# Reshaping a minibinder against blasticidin-S deaminase

The surface this binder covers on blasticidin-S deaminase, an enzyme from Pseudomonadota, is built largely from loops and strands. It includes a hydrophobic patch of prolines and aromatic rings, with acidic side chains along one side. The binder is 73 residues long and meets it with two helices joined by a short loop.

Target sequence: MERIELSPDDLSLIKEAEKIINQHYLEDWHHIAVACRGKSGKVYVSVNMDTYVGSMAVCAEPIAMGQAVLEGDVPFTTIVAVRKPRPSQDDQNMKVVSPCGKCREMIADYAPFSEVILNEEGELFKTPIQNILPYKYMSNKSKTERHK

Starting binder: NPMIERYRALIAKVNRQIAAVRQEQIALFERKMRGDIDHKSYMREYKRLRKEQSALYEKRKRYRKRLRQLEAQ

Here is the predicted structure of the unmutated complex.
Amino acid sequence: MERIELSPDDLSLIKEAEKIINQHYLEDWHHIAVACRGKSGKVYVSVNMDTYVGSMAVCAEPIAMGQAVLEGDVPFTTIVAVRKPRPSQDDQNMKVVSPCGKCREMIADYAPFSEVILNEEGELFKTPIQNILPYKYMSNKSKTERHK
Amino acid sequence: NPMIERYRALIAKVNRQIAAVRQEQIALFERKMRGDIDHKSYMREYKRLRKEQSALYEKRKRYRKRLRQLEAQ
């Protein structure tokens, strides 16, 4: 899998996500923050929304992406998710985490050239979204082509 | 040390080329969203730009490795 070294802007993106989850952490409700960089360079941030009915929870990625859409700032170029540990855990370090499968699909559709910041055993890197969603289903016709 | 400066210039050039590919990628996706390109043409250009980008990242990685070796001497 292609591993791209992080730029200072990528490290700053991680710091933005860390800042947001530190500000909004709520055990059992908010423990992951996302930061994504739109095509303009502007950063959009969000937190996850846990729910009593687990199938109804909303990941942070769609929320940050939706803000970029509203600002006309898609495609975004880089995205990262950071998890804050529960206060009861021994390791209190925040960690970069991978997007779930649903979020990988959304990232690939709205920013197919974007790079996702990942963590493998403490090593931080980024990789194109296509490398974490192999053989992705693609329609033969675009959504826009169907409306024309 | 002229080789250090030469590799710094090579890395700067590759960084400019990477930025240019990024702008092409943004423009290609915007054409797709507007419906200004068919799916087959989009996928062909997508793959071309990704291949170019990967080659530039590999070139930059090699230049950075050589620069670090020179700076350690």
């Amino acid at each position: 899998m292609e591993r791209i070294e992080l730029s200072p802007d990528d490290l700053s993106l991680i710091k933005e996500a860390e800042k947001i989850i530190n500000q909004h952490y709520l055990e059992d409700w908010h423990h992951i923050a996302v930061a994504c960089r739109g095509k303009s360079g502007k950063v959009y941030v969000s937190v996850n929304m846990d729910t009593y009915v687990g199938s109804m929870a909303v990941c942070a990625e769609p929320i940050a992406m939706g803000q970029a859409v509203l600002e006309g700032d898609v495609p975004f170029t880089t995205i990262v998710a950071v998890r804050k540990p529960r206060p009861s855990q021994d390791d209190q370090n925040m960690k970069v985490v991978s997007p779930c499968g649903k979020c990988r699909e959304m990232i690939a559709d709205y920013a197919p050239f974007s790079e996702v910041i990942l963590n493998e055993e403490g090593e931080l890197f980024k990789t194109p979204i296509q490398n974490i969603l192999p053989y992705k289903y693609m329609s033969n016709k675009s959504k826009t082509e169907r409306h024309k | 040390n002229p080789m250090i400066e030469r590799y710094r210039a090579l890395i700067a050039k590759v960084n400019r080329q990477i930025a240019a590919v990024r702008q092409e990628q943004i423009a290609l996706f915007e054409r797709k969203m507007r419906g200004d390109i068919d799916h087959k043409s989009y996928m062909r250009e997508y793959k071309r730009l990704r291949k170019e980008q990967s080659a530039l990242y590999e070139k930059r990685k090699r230049y950075r490795k050589r620069l670090r070796q020179l700076e350690a001497q």

Every structure and binding outcome here is a computed prediction, and nothing has been measured. Each round changes the binder, starting from the best design so far, and only improvements are carried forward.

## Round 1: R22K and Y57D

On binder helix 1, R22 rests against target T77 and forms a salt bridge with E115. On helix 2, Y57 lies against target I4 and hydrogen-bonds to E115. Is changing both a predicted gain, loss or wash?

Result: A loss.

K22 makes no lasting contact, D57 sits near target E2 and E115, and binder S54 loses its hydrogen bond to E2. Charge repulsion and the missing salt bridge may both contribute.

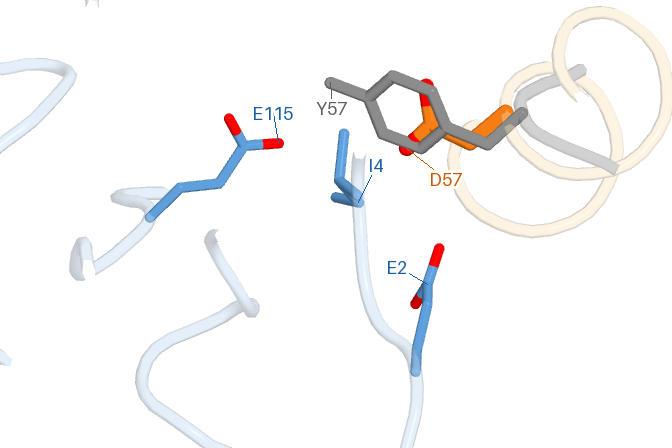
Y57D near target E2, I4 and E115, with the old side chain gray, the new one orange and target residues blue. Here and below, any dashes link polar atoms that lie close in one sampled model; the discussion ignores those that don't recur across predictions.

## Round 2: I26L and Y57L

Binder I26, on helix 1, nestles against target K39 and P75, while Y57 meets target I4 and E115. A colleague asks how a version with two leucines compares with the best design so far. What is the prediction?

Result: It is predicted to bind far more poorly.

The variant cannot be placed reliably on the target. Leucine branches differently from isoleucine and lacks tyrosine's ring and hydroxyl, so either change could spoil the fit.

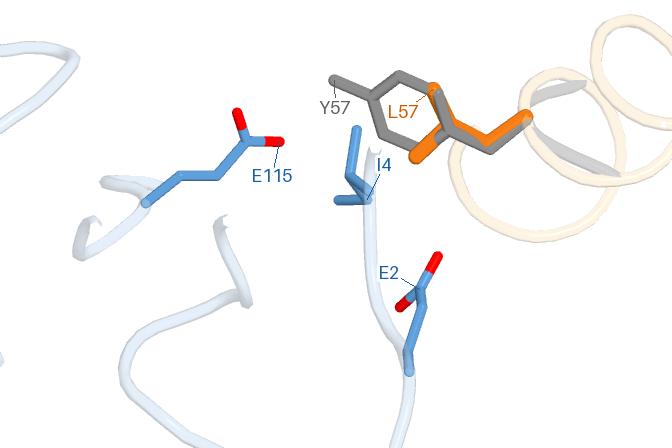
Y57L overlaid on the earlier design's pose, with target E2, I4 and E115.

## Round 3: G35Q and Q53R

G35, in the binder's loop, grazes target T144, and Q53, on helix 2, just reaches target E115. Suppose we swap in glutamine and arginine. Would that be an upgrade?

Result: No, a predicted downgrade.

Q35 finds no stable partner. R53 gains a salt bridge to target E115 and a hydrogen bond to the F113 backbone, but binder Y46, L49 and R50 lose contacts. Arginine may be displacing its neighbours, though the loop change could also matter.

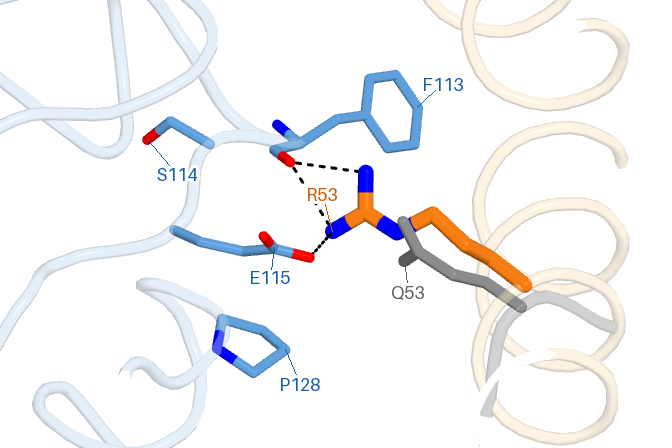
Q53R with target F113, S114, E115 and P128.

## Round 4: Q53Y

Binder Q53, at the fringe of target E115, now changes alone. Does the tyrosine variant bind more tightly than the best design so far?

Result: No, it is modelled as binding much less tightly.

No dependable binding arrangement emerges. A rigid ring may be hard to accommodate here.

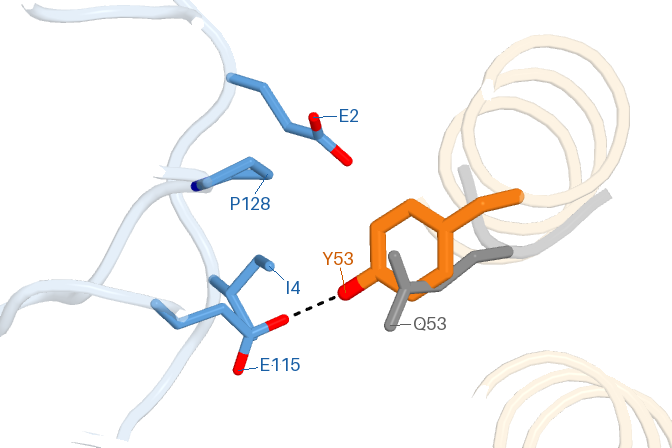
Q53Y with target E2, I4, E115 and P128.

## Round 5: K32Y and K40E

Binder K32, late in helix 1, brushes target T144, while K40, early in helix 2, has no regular partner. With these changes, does the binder hold on any differently?

Result: Yes, it is predicted to hold on better, and both changes are kept.

Y32 leans on target S142 and hydrogen-bonds to its backbone. Binder H39 also gains a hydrogen bond to the target S139 backbone and contact with K141. This wider footprint may help, but the effects of the two changes cannot be separated here.

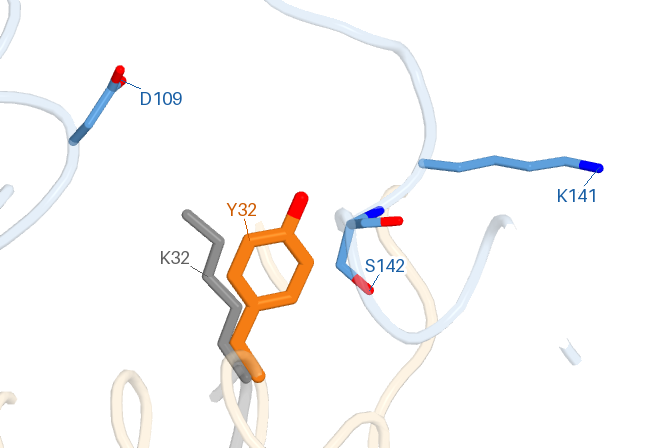
K32Y with target D109, K141 and S142.

## Round 6: Q25F and M33T

On binder helix 1, Q25 sits against target F113, and M33 makes a backbone hydrogen bond to target T144. Do these changes bring about stronger binding?

Result: No, predicted binding weakens sharply.

F25 still meets F113, but T33 only skims target R146 and H147. Binder I26 gains contact with F113 as L28 loses it, and Y32 and G35 lose contacts too. The new ring may crowd the patch, or threonine, a poor helix former, may unsettle the helix end.

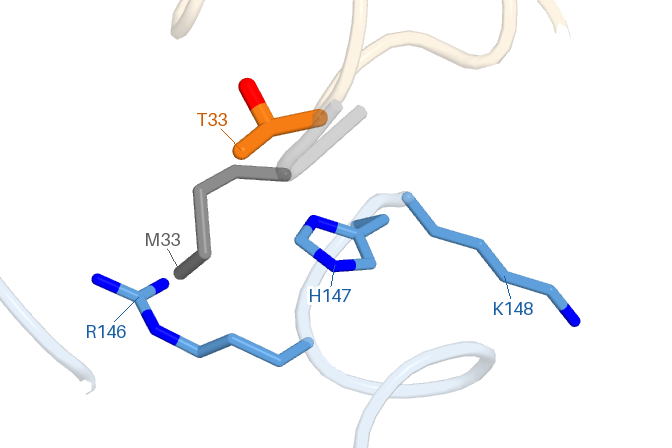
M33T with target R146, H147 and K148.

## Round 7: K47Y

Binder K47, on helix 2, has no persistent contact with the target. A quick check on tyrosine here: gain, loss or wash?

Result: A large predicted loss.

Y47 hardly reaches target Q130, while binder R22, M33 and G35 lose contacts with target T77, T144 and K148, respectively. The binder may shift as a whole, but the local contacts do not explain so large a drop.

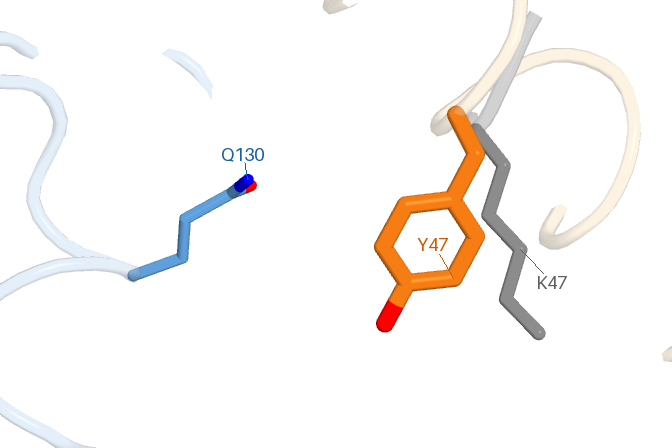
K47Y with target Q130.

## Round 8: K59R and R60Q

Farther along binder helix 2, K59 has no settled partner and R60 lightly touches target I4. A colleague wonders whether this variant binds more poorly or more strongly than the best design so far. Which is it?

Result: It is predicted to bind more strongly, and both changes are kept.

Neither new side chain engages the target consistently, and binder H39 loses its backbone hydrogen bond to target E145. The contacts leave this gain unexplained.

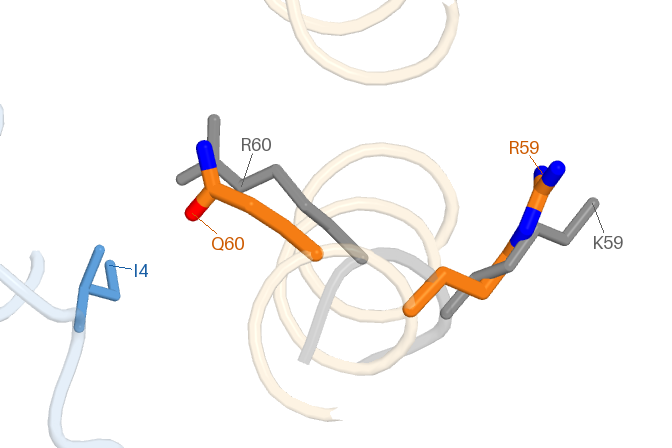
R60Q and K59R with target I4.

## Round 9: E71L

E71 lies near the binder's C-terminus, with no sustained target contact. Suppose leucine takes its place. Is that an upgrade?

Result: No, the prediction is more of a wash, so E71 stays.

L71 finds no partner either, which probably explains why trading a charge for a hydrophobic group matters so little.

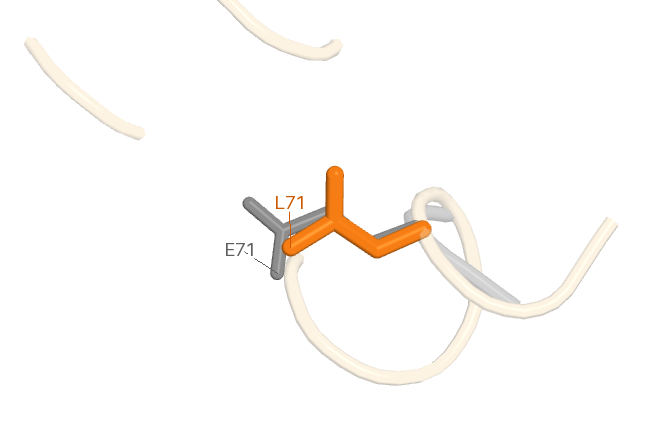
E71L, with no target residue close enough to draw.

## Round 10: I37M

I37, in the binder's loop, makes no lasting contact with the target. Does the methionine variant bind more tightly?

Result: No, about as tightly in the prediction, so I37 stays.

M37 merely grazes target E145, apparently too little to make a difference.

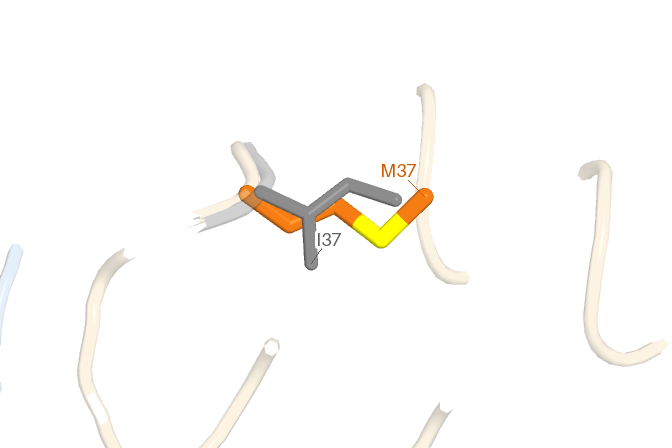
I37M, with no target residue near enough to show.

## Round 11: F29L and E30K

On binder helix 1, F29 fits against target P75, Y110 and P112, and E30 forms a salt bridge with target K39. If we swap both, does the binder's hold change?

Result: Yes, its predicted hold is far weaker.

The variant has no trustworthy placement. Leucine may underfill the hydrophobic patch, and lysine would face K39 with a like charge. Either could be responsible.

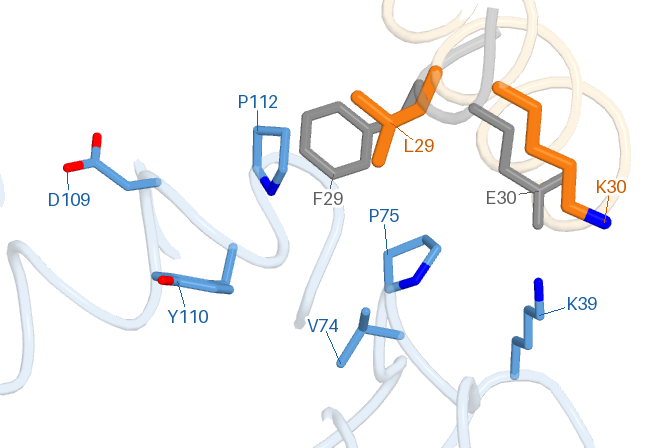
F29L and E30K overlaid on the earlier design's pose, with target K39, P75, Y110 and P112 among the residues drawn.

## Round 12: E30P

This time binder E30, the partner of target K39, changes alone. Does proline produce stronger binding?

Result: No, computed binding weakens greatly.

P30 rests on target P75, and binder I26 and F29 pick up contacts, but the salt bridge goes, as does binder H39's bond to target S139. Proline lacks the backbone NH that a helix relies on, so distortion probably adds to the cost of losing the charge.

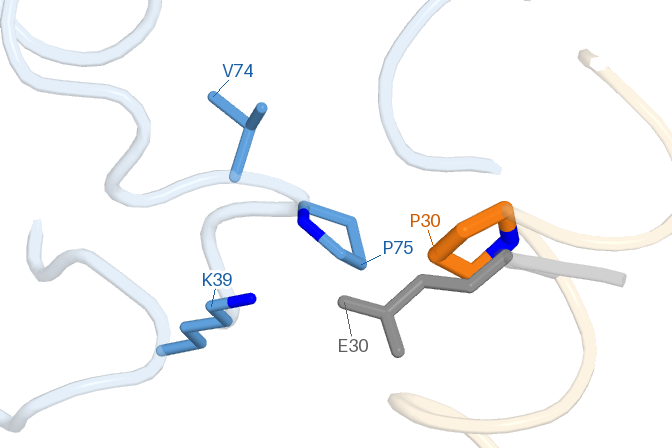
E30P with target K39, V74 and P75.

## Round 13: Y46M

Y46, on binder helix 2, presses against target P112 and F113 and hydrogen-bonds to Q130 and the P112 backbone. Is methionine a gain, a loss or a wash?

Result: A large loss in predicted binding.

No convincing bound position is found. Methionine is hydrophobic but offers neither a flat ring nor a hydroxyl, and this site seems to use both.

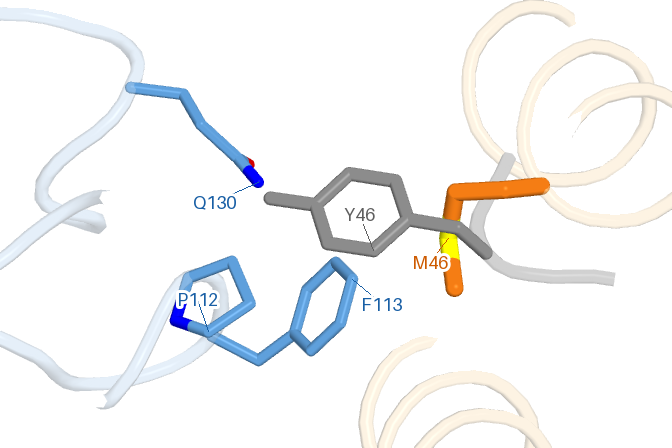
Y46M with target P112, F113 and Q130.

## Round 14: G35W

Binder G35 makes only glancing contact with target T144. A colleague wants an opinion: does tryptophan here bind any more poorly, or any better?

Result: Neither, as predicted binding is comparable, so G35 stays.

W35 and binder Y32 engage target R146, and binder H39 meets target K143, while contacts with target S139, S142 and T144 are lost. This looks like an even trade.

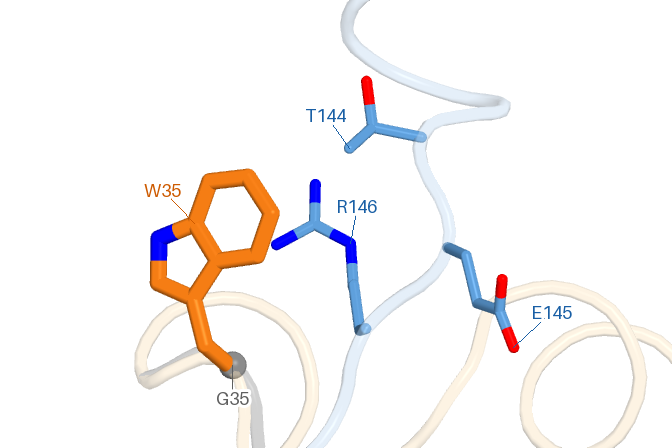
G35W with target T144, E145 and R146.

## Round 15: Y32K

Binder Y32 lies against target S142. Suppose the original lysine returns. Would binding get an upgrade?

Result: No, a predicted wash, and Y32 is retained.

K32 brushes target T144, and binder M33 and H39 lose hydrogen bonds to target T144 and S139. Tyrosine therefore seems dispensable in this design, a reason for caution about crediting it with the gain in round 5.

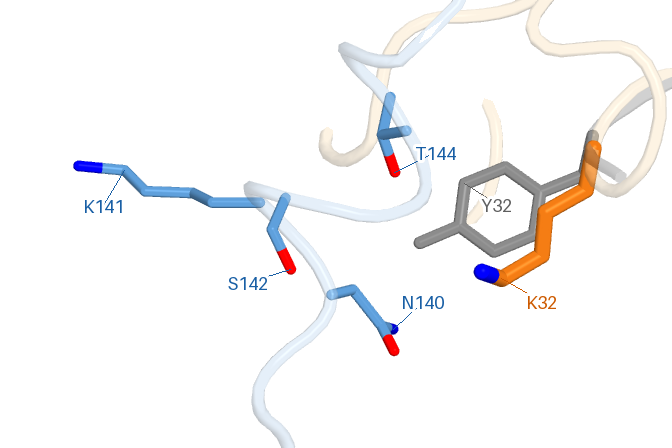
Y32K with target N140, K141, S142 and T144.

## Round 16: Q53M

In the best design so far, binder Q53 hydrogen-bonds to target E115. Does the methionine variant bind more tightly?

Result: Yes, it is predicted to bind more tightly, and M53 is kept.

The hydrogen bond goes and no stable contact replaces it, so the contacts do not account for the gain. Perhaps methionine, flexible, uncharged and favorable in helices, supports helix 2 without the disruption that tyrosine or arginine may cause.

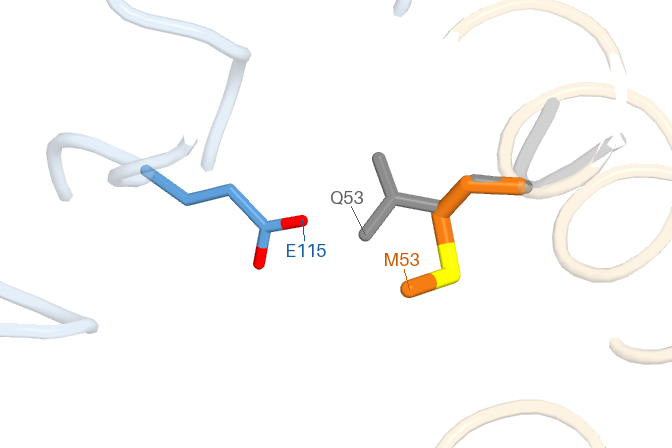
Q53M with target E115.

## Round 17: G35Y and Y46L

Binder G35 skims target T144, while Y46 meets target P112, F113 and Q130. With both swapped, does the binder hold on any differently?

Result: Yes, its modelled hold weakens.

Y35 settles against target T144 and H147. L46 still touches P112 and F113 but loses tyrosine's hydrogen bonds, which binder R50 takes over. Binder Y32, M33 and H39 also lose contacts. Given Y46M, losing the tyrosine is a plausible cause, though G35Y may contribute.

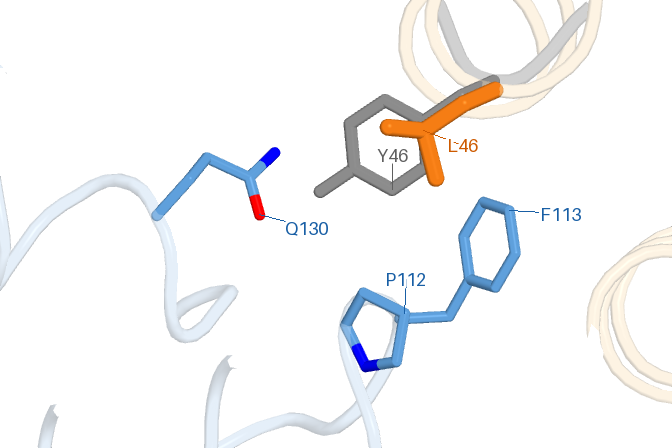
Y46L with target P112, F113 and Q130.

## The final design

The overall best comes from round 16. It carries K32Y, K40E, Q53M, K59R and R60Q, and is predicted to bind far better than the start, with a confidently modelled interface.

Final binder: NPMIERYRALIAKVNRQIAAVRQEQIALFERYMRGDIDHESYMREYKRLRKEMSALYERQKRYRKRLRQLEAQ

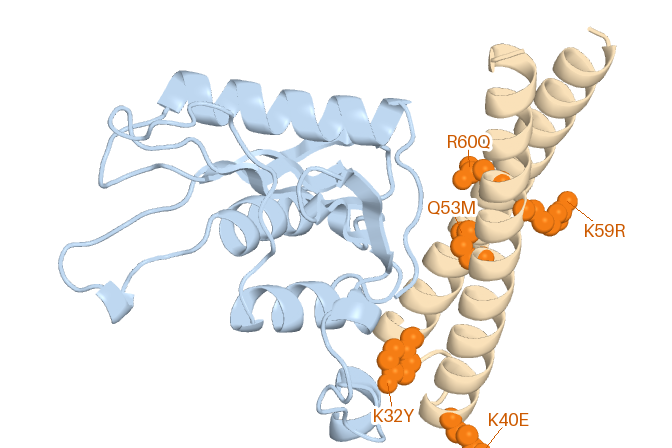
The final complex, with the target pale blue, the binder pale orange and side chains that differ from the start as orange spheres.

## What this target wants from a binder

The predictions favor close packing over target P75, Y110, P112 and F113. Binder F29 and Y46 supply aromatic rings there, supported by Q25, I26, L28 and L49. The evidence is clearest for tyrosine at 46, which combines packing with hydrogen bonds.

Around that patch, the favored designs keep complementary charges: binder R22 faces target E115, R50 faces E2, R64 and R68 face E5, and E30 faces K39. Binder Y57 adds a ring against target I4 and a hydroxyl for E115. Most of these roles rest on modelled contacts or paired changes.

At binder position 53, the predictions prefer methionine even to a glutamine that hydrogen-bonds to the target. They tolerate the single changes tried at 32, 35, 37 and 71. They argue against proline at 30, tyrosine at 47 or 53, and replacing Y46, and, less directly, against placing like charges opposite target K39 or the acidic E2 and E115.